# Mutations in a minibinder against a DUF1993 domain-containing protein

Target, a DUF1993 domain-containing protein from Pseudomonadaceae: MALTMHQSSVFYFTRLLNNLSNILAKAQAHADEAGTDPKDLLEARLAEDMFNLSQQIQMACLHPILFVAGITGKPAELQKDEDRSFAELRSRISETISVLESIRPEDLNGSEDREIVLATPRADLPFTGQGSLQIFSLPNFFFHVVTAYDILRHRGVPLGKMDFLGGLK

Starting minibinder, 87 residues: GVFEFLKEASEKGILEVTKEEYEKMIEELKEELGDGDEGIFIQKSPEFVEEPDPDYVYIQVIVVPPTDPKNPDPNNSPFEVLIKVKK

Predicted complex (target, then binder):
Amino acid sequence: MALTMHQSSVFYFTRLLNNLSNILAKAQAHADEAGTDPKDLLEARLAEDMFNLSQQIQMACLHPILFVAGITGKPAELQKDEDRSFAELRSRISETISVLESIRPEDLNGSEDREIVLATPRADLPFTGQGSLQIFSLPNFFFHVVTAYDILRHRGVPLGKMDFLGGLK
Amino acid sequence: GVFEFLKEASEKGILEVTKEEYEKMIEELKEELGDGDEGIFIQKSPEFVEEPDPDYVYIQVIVVPPTDPKNPDPNNSPFEVLIKVKK
């Protein structure tokens, strides 16, 4: 039996976003315990030309929203980029999860073969629904989640691989 | 420019344009936005319109402008514009 589009997308997005929210809670607790300004973490980045932590979270939430809008044709539930605290970032994650939880498995029936075109400044990129998930949406999502984890780990937040995976039970 | 026009139009409901106007706007938007990891438009014949007019093609355009990591502008956020074009 093959995996469904819902099992291959909404499940992974939702699971890792919940884990990311818990990671942010640990980061806030770490800053509070150390008596440091949370902005030191929120504005941290791995390279001068890479997004900071807040921006990584915003992108990690954006990609699931773009996927859902593109694959279903439903209006996108786009979010404003005005987060200035861990609490606001966690609220953004909660809103994103709510969008994902509104998508039923049958909403994605037949979407794996659906033609989707991603227009970019350089070219129009045709995908199947499955191709857009595997080549564009999931890789982008994982990139931003992992980068957010790595920023925080690099800055001394006591995170481990299981914070990213969220436990195996 | 066309970015600002579409952003304002996105707040007013479905934008009606001709096919030629649509094609020109999208081309100008691509040039105005330039290169970026996140500057994507998602286009499709959308099923989001509950009772679509059969004389029109309905298009969902999601605009994700590039963000300067060092100088983010919150007014330069992603937006969605719904467009209809007469067949």

The target site comprises a helical face bearing L62 and L66, loops around F51 and K74, and a strand leading to P121. All outcomes are predicted from computed structures of the complex, and none is measured. Each mutant is compared with the baseline, the best design so far.

## G to I at position 34

Binder loop residue G34 grazes target P121. The mutant is predicted to bind about as well as the baseline and is not kept. Isoleucine also only grazes that proline, so its bulk probably adds little.

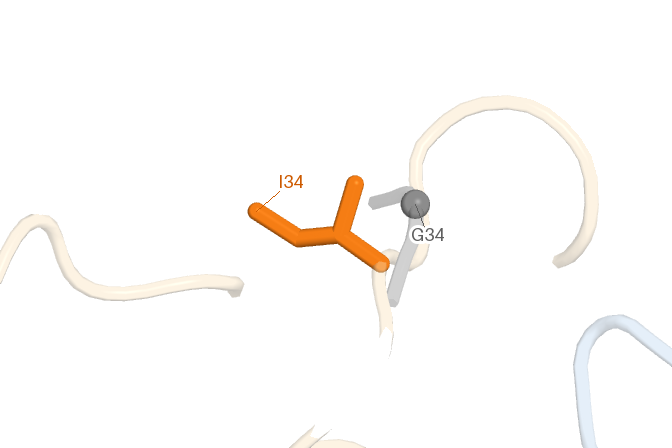
G to I at position 34, with the old binder overlaid on the new pose (old residue gray, new orange; target residues, blue elsewhere, are too distant to draw). In every panel, a dashed line is a polar contact in that particular model; some don't hold up in repeat predictions, and the text doesn't count them.

## Q to V at position 60 and P to Y at position 69

Binder strand residue Q60 hydrogen-bonds to the target K74 backbone. In a binder loop, P69 rests against target D49, M50 and F51, and its backbone bonds to target R45 and Q55. There is reason to expect weaker binding from this pair. No reliable pose emerges, and neither mutation can be singled out.

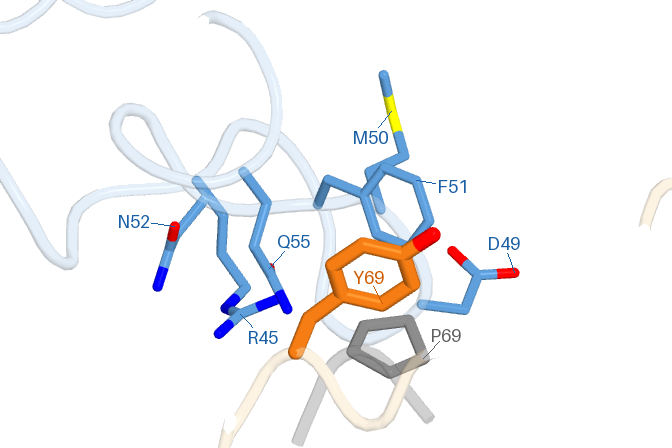
P to Y at position 69, overlaid on the earlier pose beside target D49, M50 and F51.

## K to R at position 70

Binder loop residue K70 forms a salt bridge with target E48. Our model suggests that arginine leaves recognition about the same. It still touches E48 but loses the bridge, which therefore seems dispensable.

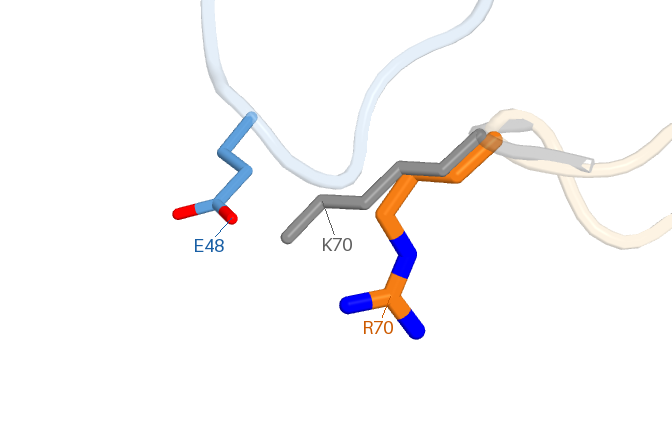
K to R at position 70, beside target E48.

## F to P at position 41

F41, in the binder's first strand, lightly touches target V117, L118 and A119. The proline mutant is predicted to hold the target about as well as the baseline. The pose shifts and proline meets target L66, with gains and losses elsewhere that may cancel.

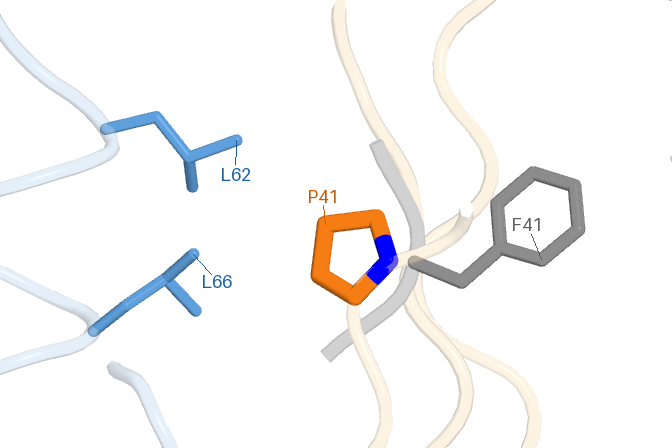
F to P at position 41 near target L62 and L66, with the old binder overlaid on the new pose.

## I to E at position 62

I62, in the binder's second strand, nestles against target L66, A76 and L78. Glutamate is expected to make binding much weaker. The mutant has no dependable pose, plausibly because burying a charge on this hydrophobic patch is costly.

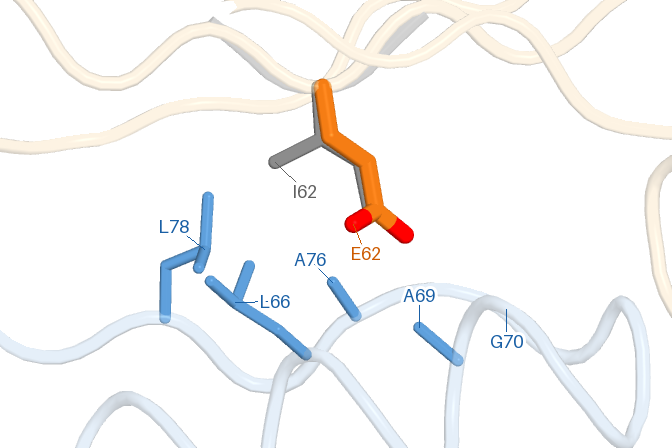
I to E at position 62, overlaid on the earlier pose beside target L66, A76 and L78.

## E to Q at position 38

Binder loop residue E38 brushes target F51. Our model suggests that glutamine has little effect on recognition. It only skims target F51 and M59, so removing the charge alone appears insufficient.

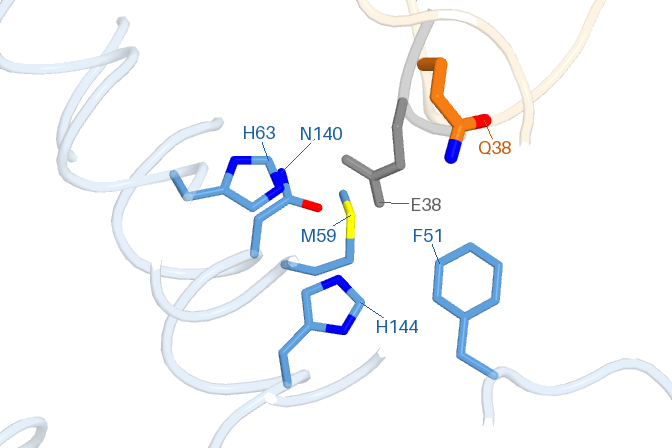
E to Q at position 38, near target F51, M59 and H63.

## S to Q at position 45

Binder loop residue S45 has no persistent target contact. The glutamine mutant is predicted to bind about as well as the baseline. The longer side chain likewise finds no steady partner.

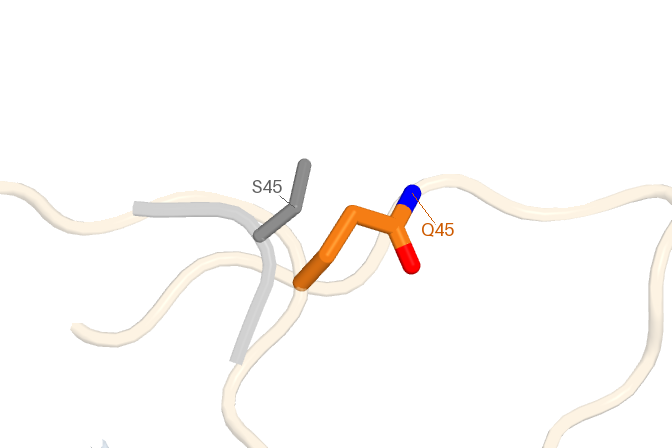
S to Q at position 45, with no target residue near enough to draw.

## P to L at position 72

Binder loop residue P72 makes marginal contact with target Q55. There is reason to expect that leucine weakens binding. The pose becomes uncertain; perhaps proline's rigidity helps shape this loop.

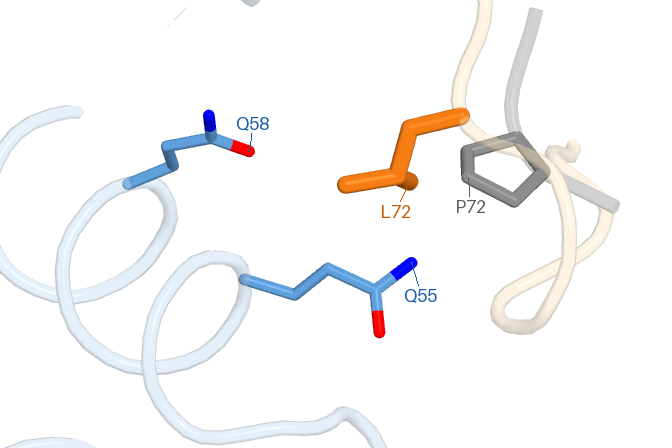
P to L at position 72, overlaid on the earlier pose near target Q55 and Q58.

## Q to T at position 60

Binder Q60 bonds to the target K74 backbone. Our model suggests that threonine leaves recognition essentially unchanged, so the starting design remains the baseline. The bond disappears, but new ones from binder K44 to the target G73 and K74 backbone may compensate.

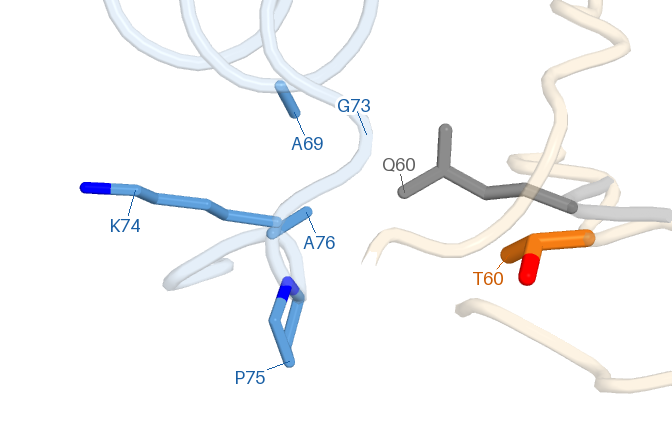
Q to T at position 60, near target G73 and K74.

## F to M at position 48

Binder loop residue F48 lies against target K74 and P75. The methionine mutant is predicted to stick better and becomes the baseline. Methionine merely grazes target G73, so the contacts do not explain the gain.

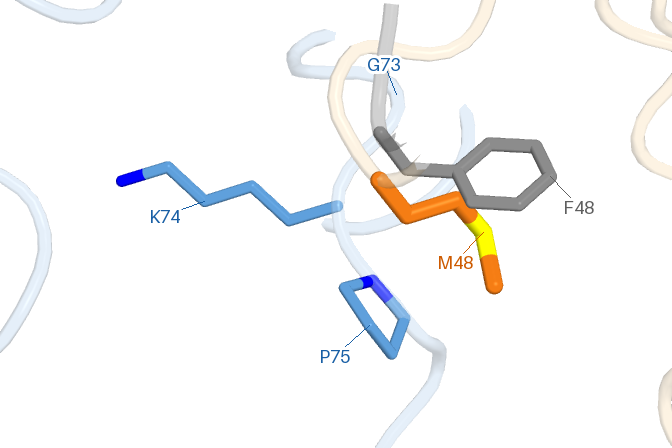
F to M at position 48, beside target G73, K74 and P75.

## K to R at position 30 and P to K at position 69

Binder helix residue K30 lies along target A119 to P121 and pairs with target D124, while binder P69 covers target D49 to F51. The mutations are expected to weaken binding greatly. Both new residues retain several partners, but binder T67 and K70 lose packing against target F51 and E48, respectively. A disturbed loop is one possible cause, though neither mutation is tested alone.

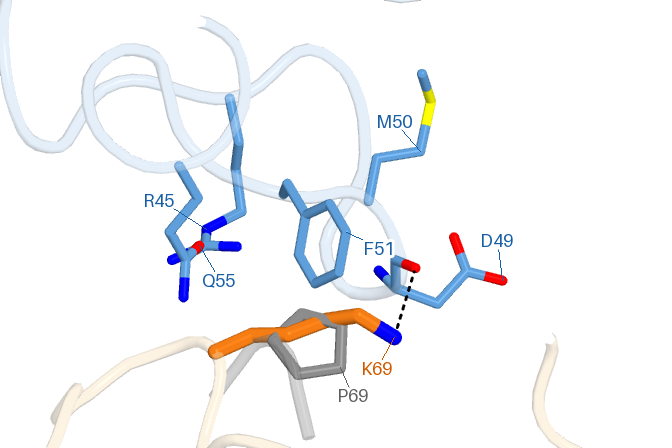
P to K at position 69, beside target R45, D49, M50 and F51.

## F to R at position 41

Binder F41 now contacts target L118 and F136. Our model suggests that arginine severely hinders recognition. No reliable pose is found, probably because these nonpolar surroundings accommodate charge poorly.

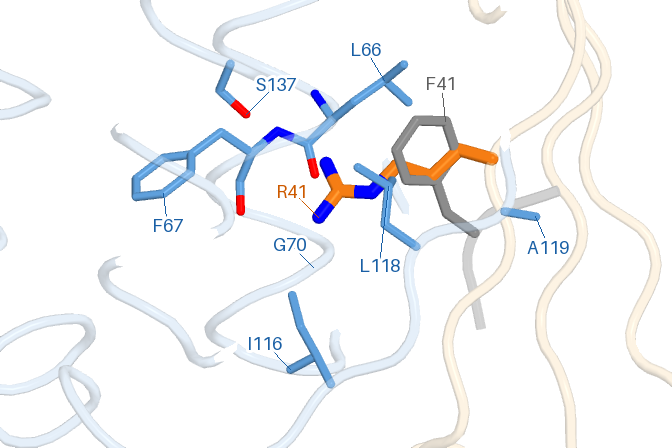
F to R at position 41, near target L66, I116 and L118.

## E to I at position 38

Binder E38 just reaches target M59. The isoleucine mutant is predicted to bind better and becomes the baseline. Isoleucine settles against target M59, L62, H63, L66 and F136, apparently filling a largely hydrophobic patch that glutamate and glutamine scarcely engage.

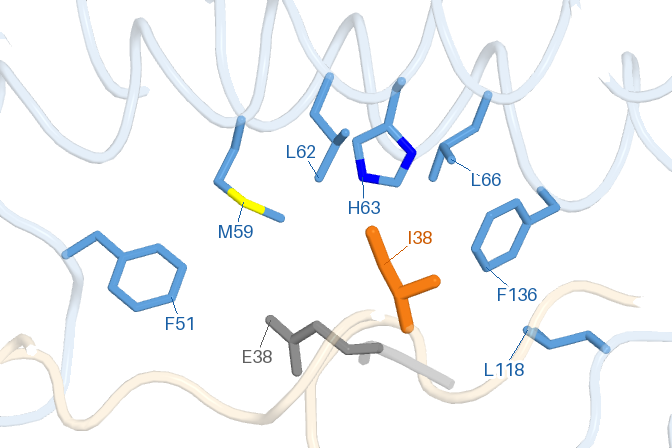
E to I at position 38, among target M59, L62, H63, L66 and F136.

## F to T at position 41 and M to Q at position 48

In this baseline, binder F41 contacts target I116, and binder M48 contacts target K74 and P75. There is reason to expect much weaker binding from the pair. Threonine only brushes target V117 and L118, and glutamine target G73. Lost nonpolar packing at either position could be responsible.

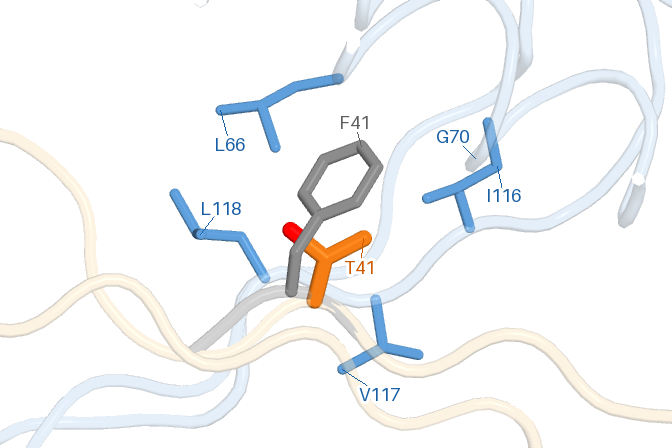
F to T at position 41, near target I116, V117 and L118.

## D to H at position 35 and E to L at position 47

Binder loop residues D35 and E47 form salt bridges with target R122 and R114, respectively. Our model suggests that the pair strongly impairs recognition. The pose shifts, histidine finds no steady partner, and leucine touches R114 without pairing its charge. One or both bridges may help orient the binder.

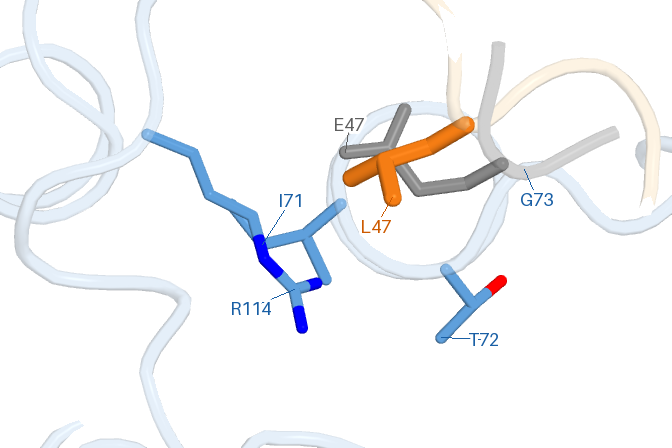
E to L at position 47 near target G73 and R114, with the old binder overlaid on the new pose.

## I to V at position 38 and F to L at position 41

Binder I38 occupies the target patch around L62, L66 and F136, and binder F41 touches target I116. The double mutant is predicted to stick better and becomes the baseline. Valine retains target F136, while leucine meets target L66 and L118. The smaller hydrophobic side chains may fit better together, but their separate effects are unknown.

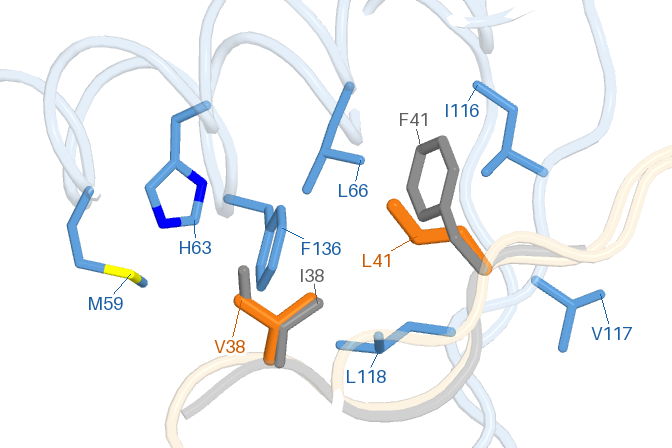
I to V at position 38 and F to L at position 41, near target L66, L118 and F136.

## Q to R at position 60 and P to K at position 78

Binder Q60 bonds to the target K74 backbone, and binder loop residue P78 touches target L78. The pair is expected to strengthen binding and is carried forward. Arginine bonds to the backbone of target A69 and K74. Lysine lies along target L62 and L78, bonds to the target Q79 backbone and forms a salt bridge with target D81. Either set of added contacts could account for the gain.

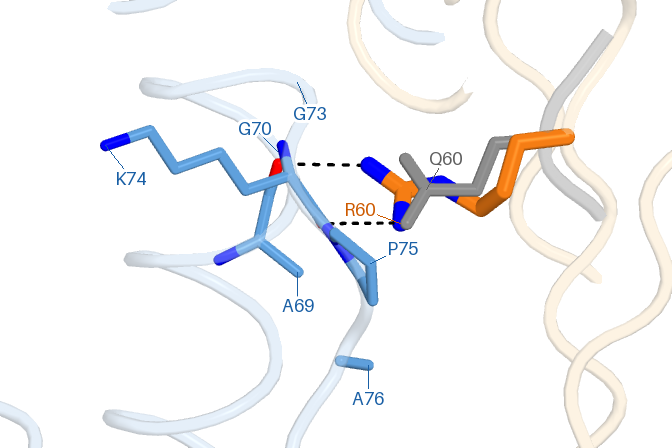
Q to R at position 60, beside target A69 and K74.

## E to F at position 80

E80, in the binder's third strand, rests on target P75 and A76 and hydrogen-bonds to the latter's backbone. Our model suggests that phenylalanine greatly hinders recognition. The ring still touches A76 but cannot make that bond, a likely reason for the loss.

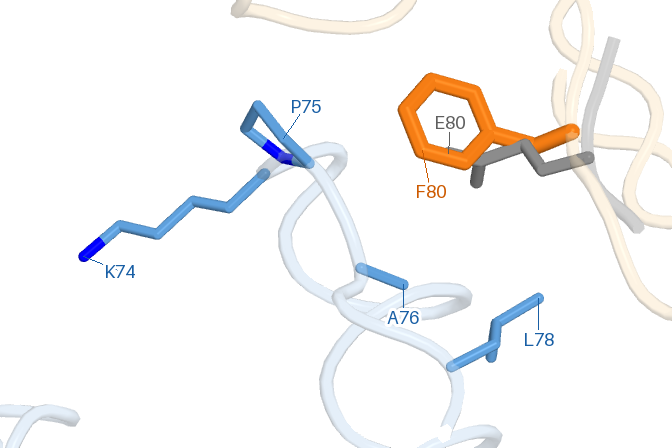
E to F at position 80, beside target P75 and A76.

## The final design and what the predictions favor

The best design carries E to V at position 38, F to L at 41, F to M at 48, Q to R at 60 and P to K at 78. It is predicted to bind far better than the start, with a confidently modelled interface.

Final sequence: GVFEFLKEASEKGILEVTKEEYEKMIEELKEELGDGDVGILIQKSPEMVEEPDPDYVYIRVIVVPPTDPKNPDPNNSKFEVLIKVKK

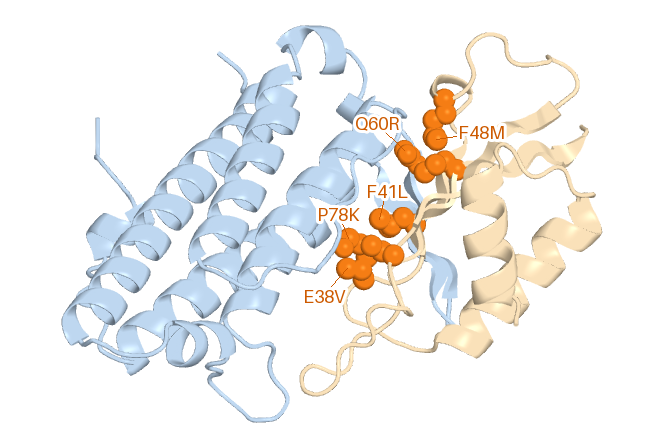
The final complex, with the target pale blue, the binder pale orange and mutated side chains as orange spheres.

The predictions favor a hydrophobic center, with binder V38, L41, I62 and V64 covering target L62, L66, L78 and L118, and methionine at binder position 48 beside target K74 and P75. Binder I40 and I42 pair backbone to backbone with target A119 and V117.

Around this center, the favored design matches charges: binder D35 and E47 face target R122 and R114, while binder K30 and K78 face target D124 and D81. Long polar side chains at binder positions 60 and 80 reach the target backbone, although position 60 also tolerates threonine.

The predictions argue against charge at binder positions 41 and 62, phenylalanine at 80, and removing the acids at 35 and 47 together. They also favor keeping binder P72 and, less certainly because it is only mutated in pairs, P69.